# Designing a minibinder against a DUF4242 protein

A phenylalanine, set in a loop between a glycine and a proline, was the only aromatic residue at this site on the DUF4242 domain-containing protein of Luteitalea sp. TBR-22. The structures and outcomes below were all predicted by computation, and none was tested in the laboratory.

Target sequence: MDMADASGSLRVHKDEPQTLLSPEEKPDHMPMYMIERDVPGAHTLTAEQQAGISGASCAVLDGMGPQIKWLQSYATENKITCIYEAASEDLIREHGAKGGFPVTRISEIASVLSPALAGK

Starting minibinder, 67 residues: MSEETLRIIIKIILRALIILKKRRKKKDGGKDDDREDFIKLVRFALRFAKQNPELYEEVKEELRELL

Modelled complex:
């Protein structure tokens, strides 16, 4: 939190704070990708099966270095949709090829929308 | 579970086991985590194969080669 006012008063000056992530100081952000994987009946995977598949994914990723990062995945009826950060689409395909994870479609995520964008 | 999805899951687990086995032989500092992960996935593979008896011998042979 910036204490605000430049003239030594709190109200004068502004800015804040998410500004510590300003574009000029941005760390090396990797593109985000959405990967759709056809897995019939994915919605019926048990917690044990989900843990096994997740552990397998982590094992593959541990050997691929820091330029690929799994964020989250969602299982729906016949599809698992995964959100990754990666330096390139090729790394996403390499992860799938090494681990046997289906890769049905890869889309680069251009932006993330949320209620916060409307001031909520 | 469909046979298609069954084979997807088995492939995922077996490939991870191969990777973890190779990594265990080469790492110095991270060996304990890889060994734990390897054991967990072997247990999962065996339990999963028991749910599909026609695949049990295939999975057992693959695991024997890895262990």
């Amino acid at each position: 939190m910036d204490m605000a006012d430049a003239s030594g008063s709190l109200r004068v000056h502004k800015d804040e704070p998410q500004t510590l992530l300003s574009p000029e100081e941005k760390p090396d952000h990797m593109p985000m990708y959405m990967i759709e994987r056809d897995v019939p009946g994915a919605h019926t995977l048990t917690a044990e099966q989900q843990a096994g598949i997740s552990g397998a994914s982590c094992a593959v990723l541990d050997g691929m270095g820091p330029q690929i990062k799994w964020l989250q995945s969602y299982a729906t009826e016949n599809k698992i949709t995964c959100i990754y950060e990666a330096a390139s689409e090729d790394l996403i395909r390499e992860h799938g090829a090494k681990g046997g994870f289906p890769v049905t479609r890869i889309s680069e995520i251009a932006s993330v929308l949320s209620p916060a964008l409307a001031g909520k | 579970m469909s046979e298609e999805t069954l084979r997807i899951i088995i492939k995922i687990i077996l490939r991870a086991l191969i990777i973890l086995k190779k990594r265990r032989k080469k790492k110095d500092g991270g060996k304990d985590d890889d060994r734990e992960d390897f054991i967990k996935l072997v247990r999962f593979a065996l339990r999963f194969a028991k749910q599909n008896p026609e695949l049990y011998e295939e999975v057992k042979e693959e695991l024997r080669e890895l262990l």

The binder's first helix lay across the target's Phe101, Pro40 and a helical face rich in glycine and alanine, while its second helix reached target Glu48 and Gln49. Each round made substitutions in the incumbent, the best binder so far.

## Round 1: Glu4Asp, Arg15Gln

In the binder's first helix, Glu4 rested on target Pro40, while Arg15 hydrogen-bonded to the backbone of target Ala97 and lay over Gly99 and Gly100. The variant was predicted to bind worse. Gln15 bonded to the backbone of target Ala97 and Lys98 but left Gly100, and Asp4 had no steady partner. Shorter side chains probably covered these loops less well.

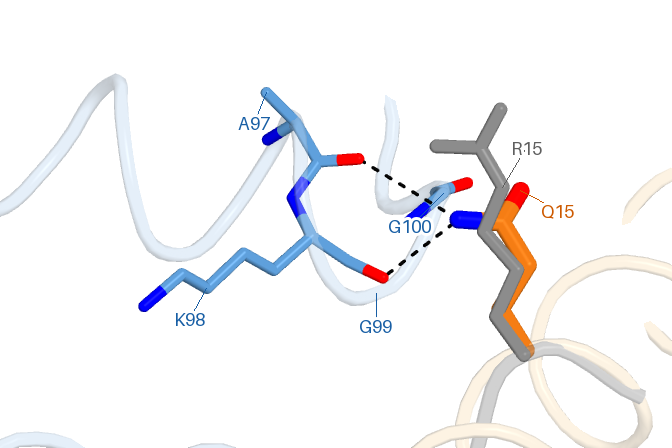
Arg15Gln beside target Ala97 to Gly100, with the old side chain gray, the new one orange and target residues blue. These views use one predicted model apiece and draw its polar contacts as dashes; the discussion ignores those that don't recur across predictions.

## Round 2: Leu6Lys, Phe44Tyr

Leu6 had no steady target contact; Phe44, in the second helix, lay against target Glu48, Gln49 and Gly52. The pair was expected to enhance affinity and became the incumbent. Tyr44 left Gly52 but kept the other contacts and hydrogen-bonded to Gln49, while Lys6 stayed clear of the target. A hydroxyl plausibly suited this polar patch, although neither substitution was tried alone.

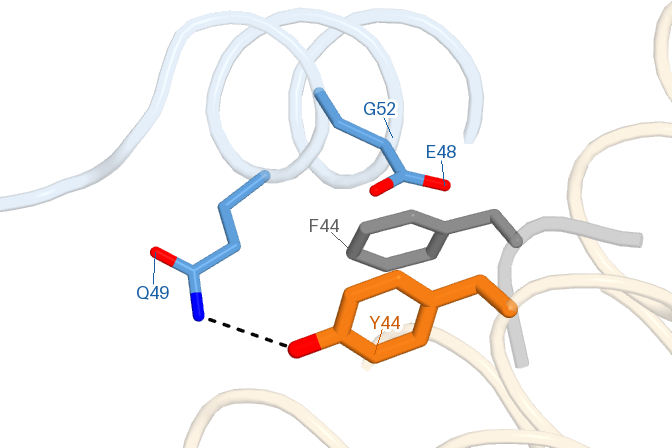
Phe44Tyr beside target Glu48, Gln49 and Gly52.

## Round 3: Ile12Tyr, Arg47Lys

Ile12, midway along the first helix, touched target Ile53 and Phe101, and Arg47 formed a salt bridge with target Glu48. Predicted binding was far worse. Lys47 kept the bridge, and Tyr12 spread onto target Ala56, Ser57 and Gly99 and hydrogen-bonded to His95. Binder Tyr44 lost its hydrogen bond, so the bulky ring may have disturbed the overall fit.

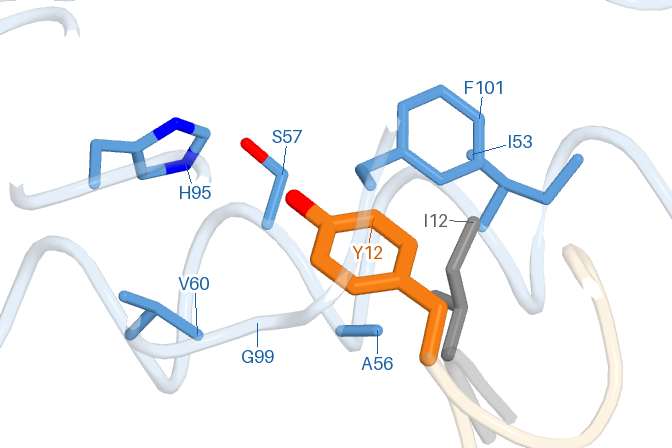
Ile12Tyr among target Ile53, Ala56, Ser57, His95, Gly99 and Phe101.

## Round 4: Ile8Met, Arg15Asn, Arg23Lys

Ile8 sat on target Pro102, Arg15 bonded to the backbone of target Ala97 and Lys98, and Arg23 to that of target Ala59. These substitutions were expected to reduce affinity sharply. Met8 added target Val39 and Lys23 paired with target Asp62, but Asn15 bonded to target Gly99 instead. The new contacts apparently did not replace the arginines' backbone bonds.

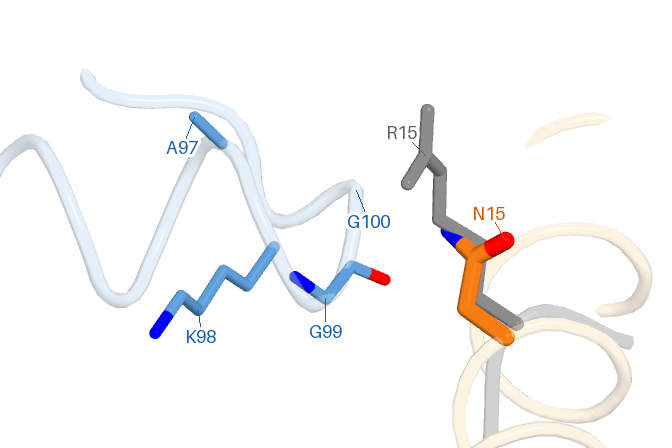
Arg15Asn beside target Ala97 to Gly100.

## Round 5: Met1Ile, Glu4Asp, Ile9Val

Met1 grazed target Leu45 and Gln49, Glu4 lay on target Pro40, and Ile9 spanned target Leu45 and Ile53. The result was predicted to bind much worse. Ile1 found target Thr44, but Asp4 again lost Pro40 and Val9 kept only Ile53. Removing a carbon from each of these two side chains probably loosened the packing.

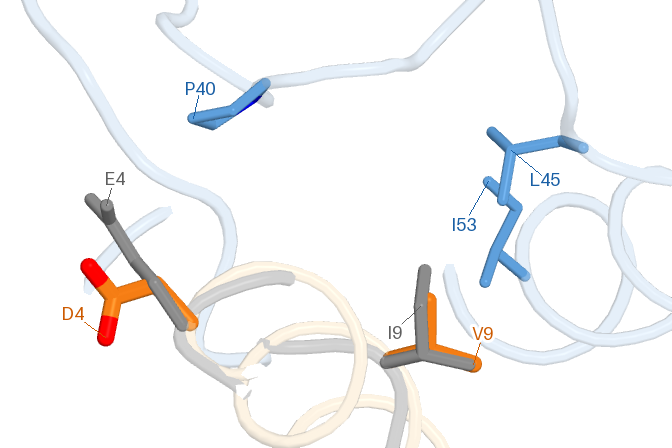
Ile9Val and Glu4Asp with target Pro40, Leu45 and Ile53.

## Round 6: Ile12Val, Ile19His

Ile12 met target Ile53 and Phe101, and Ile19 met target Val60. A large drop in affinity was predicted. Val12 kept both partners, while His19 turned to target Lys98, taking the backbone bond that binder Arg15 had made. Thinner hydrophobic packing at either position could have been responsible.

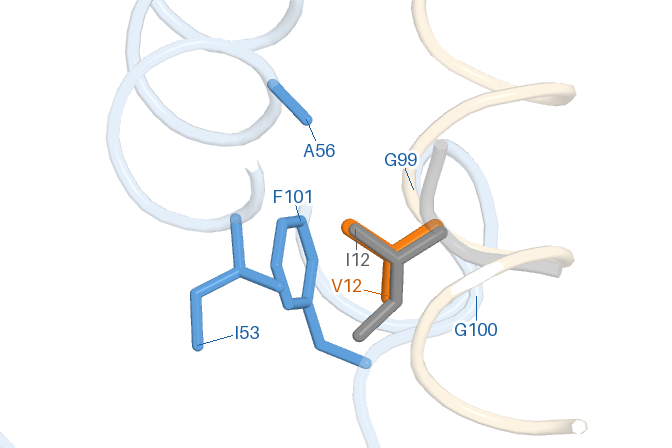
Ile12Val near target Ile53, Ala56 and Phe101.

## Round 7: Ser2Gly, Tyr44Trp, Arg47Ala

Ser2 brushed target Pro40, Tyr44 hydrogen-bonded to target Gln49, and Arg47 paired with target Glu48. This combination was expected to bind far worse. Gly2 and Ala47 had no steady contacts, and Trp44 extended to target Gly52 and Ile53 without the hydrogen bond. Binder Ile9 and Ile12 both lost Ile53, suggesting that the larger ring displaced them.

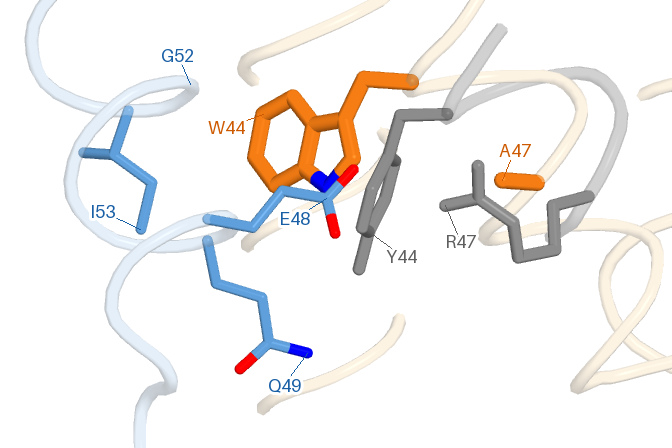
Tyr44Trp and Arg47Ala beside target Glu48, Gln49, Gly52 and Ile53.

## Round 8: Ile8Met, Arg23Lys

Ile8 touched target Pro102, and Arg23 bonded to the backbone of target Ala59. The pair was expected to reduce affinity. Met8 again gained target Val39 and Lys23 bridged to target Asp62, but binder Glu4 and Ile9 lost target Pro40 and Ile53, respectively. The decline was milder than in round 4, implying that Arg15Asn had added its own cost there.

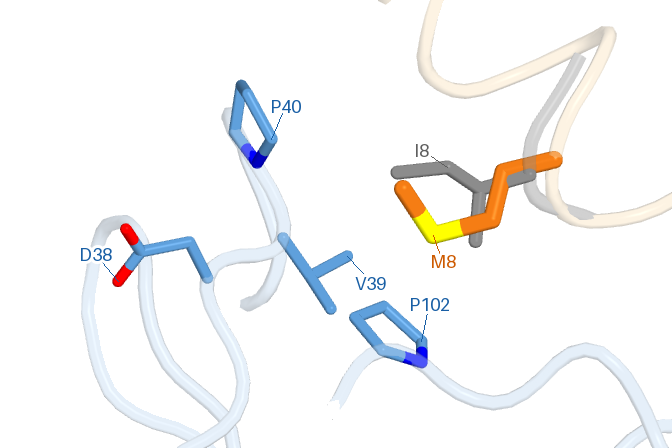
Ile8Met near target Asp38, Val39, Pro40 and Pro102.

## Round 9: Ile9Arg, Ile19Leu, Tyr44Trp

Ile9 lay against target Leu45 and Ile53, Ile19 against target Val60, and Tyr44 against target Glu48 and Gln49. Predicted affinity fell steeply, and the binder could not be placed reliably. With no contacts to interpret, one could only suspect the charge that Arg9 brought to a hydrophobic patch.

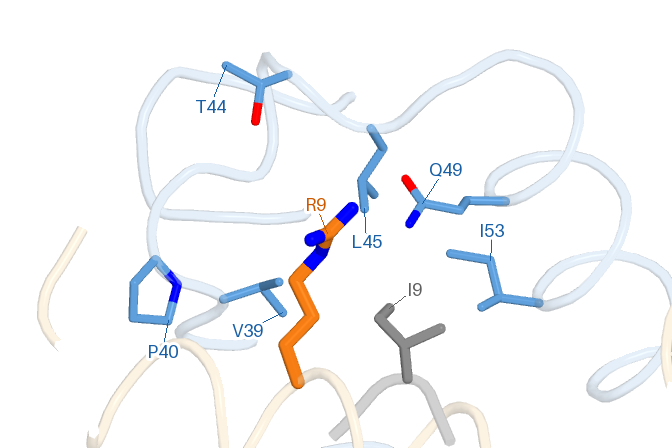
Ile9Arg, with the variant laid onto the earlier design's pose, near target Leu45, Gln49 and Ile53.

## Round 10: Met1Gln, Arg15Asn

Met1 only skimmed target Leu45 and Gln49, whereas Arg15 bonded to the backbone of target Ala97 and Lys98. The variant was predicted to bind worse. Gln1 hydrogen-bonded to target Thr44 and Gln49, while Asn15 again bonded to target Gly99 and binder Tyr44 lost its bond. Asparagine was probably too short to stand in for arginine.

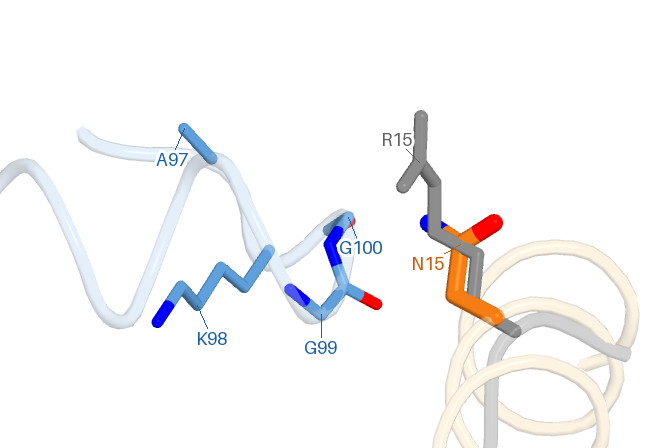
Arg15Asn with target Ala97, Lys98, Gly99 and Gly100.

## Round 11: Met1Gln, Val42Ala

Met1 made glancing contact with target Leu45 and Gln49; Val42, in the second helix, had no steady target partner. Together the substitutions were expected to reduce affinity. Gln1 repeated its hydrogen bonds, but binder Ile9 lost target Ile53 and binder Tyr44 its bond to Gln49. Ala42 remained off the interface, so any effect it had was presumably indirect.

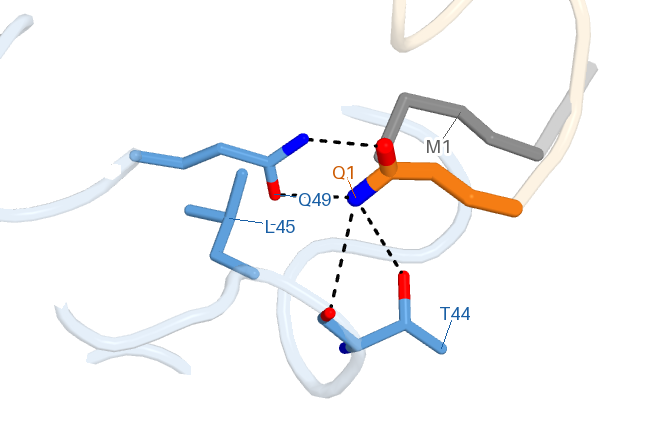
Met1Gln beside target Thr44, Leu45 and Gln49.

## Round 12: Met1Gln, Glu4Ala, Asp37Leu

Met1 grazed target Leu45 and Gln49, Glu4 rested on target Pro40, and Asp37 had no steady contact. This variant was predicted to bind better and became the incumbent. Gln1 bonded to target Thr44 and Gln49, Ala4 kept Pro40, and Leu37 covered target Gly55. Binder Ile8 gained target Val39, though Ile19 loosened from target Val60 and Arg15 from target Lys98.

Removing two acids may have helped, particularly as Asp37 had approached target Asp62 in some designs. Gln1 had also appeared in two weaker variants, and no single substitution could be credited.

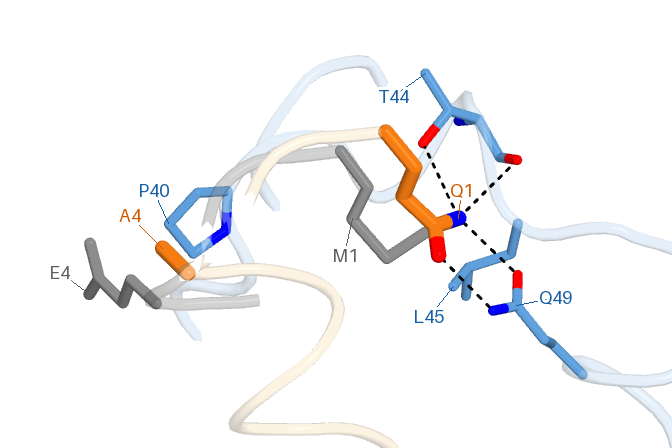
Met1Gln and Glu4Ala with target Pro40, Thr44, Leu45 and Gln49.

## Round 13: Arg15Glu, Ala16Arg, Leu20Glu

Arg15 bonded to the backbone of target Ala97, while Ala16 and Leu20 sat on target Ala56 and Ala59. Binding was predicted to be far worse, and the binder adopted a different pose. Neither glutamate had a steady partner, and Arg16 met target Pro40, Glu77 and Asn78. The original, closely packed face probably could not accommodate these charges.

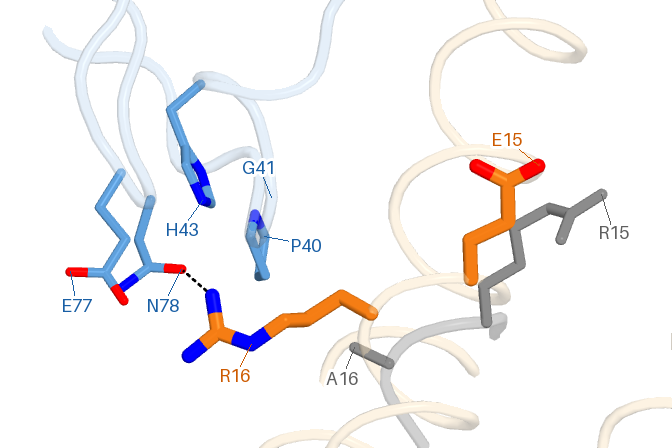
Ala16Arg and Arg15Glu, with the old binder laid onto the new pose, near target Pro40, Glu77 and Asn78.

## Round 14: Ile8Thr, Ile9His, Arg15Asn

Ile8 touched target Val39 and Pro102, Ile9 touched target Leu45 and Ile53, and Arg15 held the backbone of target Ala97. The set was expected to reduce affinity greatly. Thr8 lost its contacts, His9 exchanged Leu45 for target Gln49, and Asn15 only brushed the target. The polar replacements likely left hydrophobic surface poorly covered.

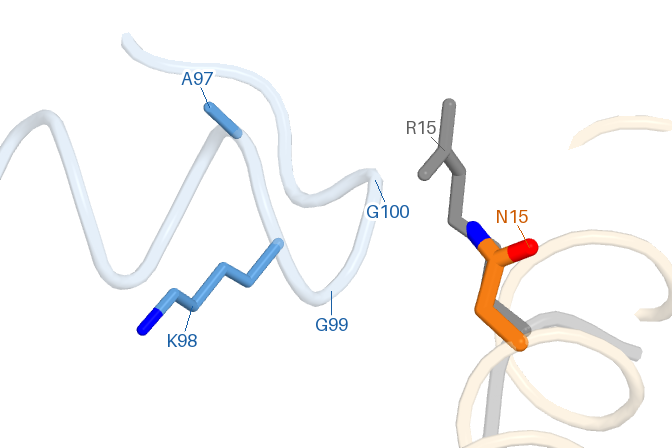
Arg15Asn near target Ala97 to Gly100.

## Round 15: Ile13Arg, Arg15Lys

Ile13 lay on target Gly52, and Arg15 bonded to the backbone of target Ala97. Much weaker binding was predicted. Arg13 formed a salt bridge with target Glu48, but both it and binder Leu41 left Gly52. Lys15 lay over target Gly99 and Gly100 without a backbone bond. The salt bridge seemed a poor exchange for those losses.

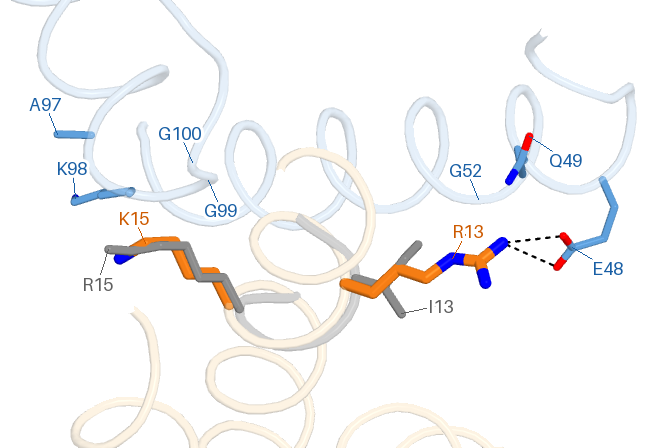
Arg15Lys and Ile13Arg with target Glu48, Gly52, Ala97 and Gly99.

## Round 16: Ala4Val, Ile12Ser, Tyr44Trp

Ala4 touched target Pro40, Ile12 spanned target Ile53 and Phe101, and Tyr44 met target Glu48 and Gln49. The variant was predicted to bind far worse. Val4 kept Pro40, Ser12 lost Ile53 while bonding to the backbone of target Gly99, and Trp44 touched only target Gly52. Both the hydrophobic center and the polar edge appeared to suffer.

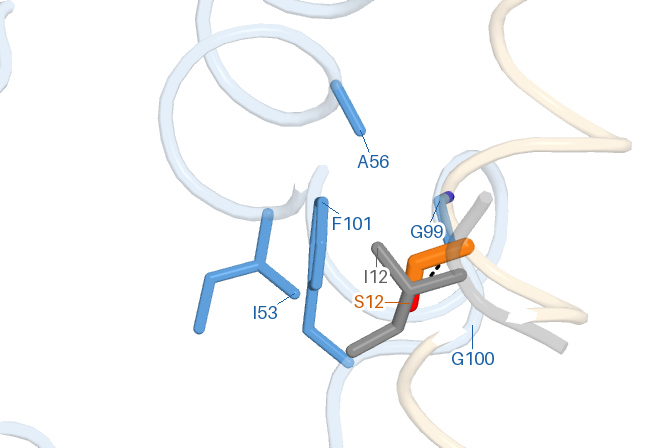
Ile12Ser near target Ile53, Gly99 and Phe101.

## Round 17: Ala16Met, Asp34Thr, Tyr44Asn

Ala16 faced target Ala56, Asp34 lay near the like charge of target Asp62, and Tyr44 bonded to target Gln49. Expected affinity dropped substantially. Thr34 removed the charge pairing, but Asn44 had no steady contact. Met16 still touched Ala56 and may have propped the proteins apart, since binder Ala4 and Leu37 lost their partners.

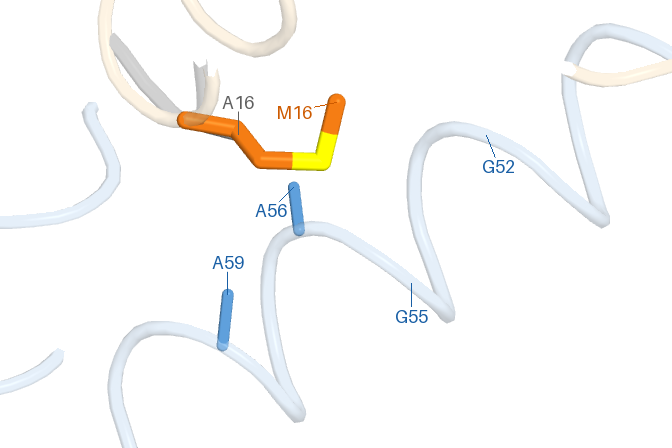
Ala16Met facing target Gly52, Gly55, Ala56 and Ala59.

## Round 18: Ile9Phe, Ile12Asn, Leu20Thr

Ile9 and Ile12 shared target Ile53 and touched target Leu45 and Phe101, respectively; Leu20 covered target Ala59. These substitutions were expected to reduce affinity. Phe9 swapped Leu45 for target Gln49, which binder Tyr44 lost. Asn12 kept only Phe101 and Thr20 merely grazed Ala59, suggesting weaker packing along the first helix.

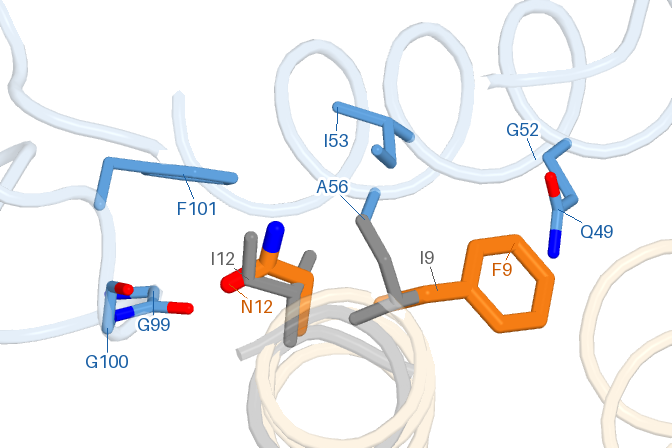
Ile12Asn and Ile9Phe near target Gln49, Ile53 and Phe101.

## Round 19: Gln1Thr, Ile12Ala, Ile19Thr

Gln1 bonded to target Thr44 and Gln49, Ile12 spanned target Ile53 and Phe101, and Ile19 skimmed target Ala59, Val60 and Lys98. The outcome was a far worse binding prediction. Thr1 preserved the hydrogen bonds, but Ala12 lost Ile53 and Thr19 brushed only Ala59. An underfilled hydrophobic center was the likeliest explanation.

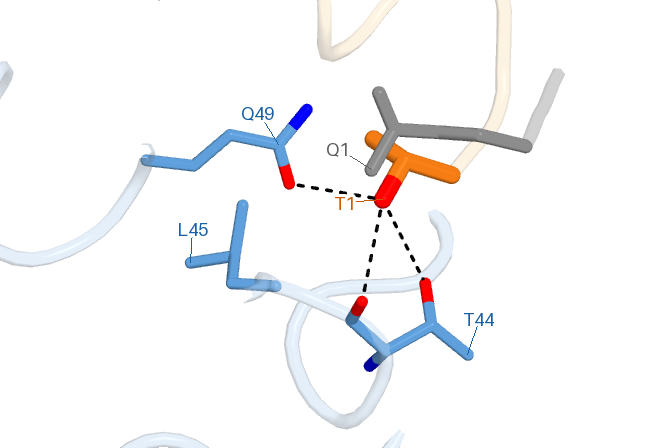
Gln1Thr beside target Thr44, Leu45 and Gln49.

## The best design

The round 12 variant was best overall, carrying Met1Gln, Glu4Ala, Leu6Lys, Asp37Leu and Phe44Tyr. It was predicted to bind better than the starting design, with a confidently modelled interface.

Final sequence: QSEATKRIIIKIILRALIILKKRRKKKDGGKDDDRELFIKLVRYALRFAKQNPELYEEVKEELRELL

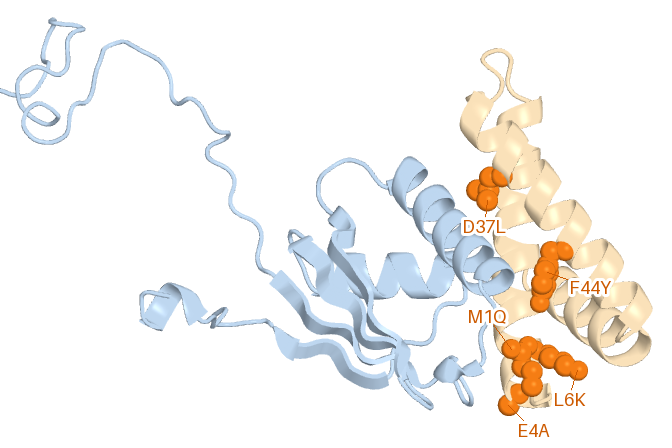
The whole final complex, with the target pale blue, the binder pale orange and side chains that differ from the start as orange spheres.

## What the predictions favored

Substitutions always came in groups, so these preferences were inferred. At the center, the predictions favored isoleucines at binder positions 8, 9, 12 and 13, covering target Val39, Pro102, Leu45, Ile53, Phe101 and Gly52. Every variant that replaced one was predicted to bind worse. The target's glycine- and alanine-rich helix suited a small residue at binder position 16 and leucines at 20, 37 and 41, while alanine sufficed at 4 against target Pro40.

Around the edges, the predictions favored binder Arg15 and Arg23 for backbone hydrogen bonds, Tyr44 for target Gln49, and Arg47 for target Glu48. A polar residue at binder position 1 could bond to target Thr44. They argued against new charges on the hydrophobic face, aspartate at 4, bulk at 16, tryptophan at 44, and trading close packing for an extra salt bridge or hydrogen bond.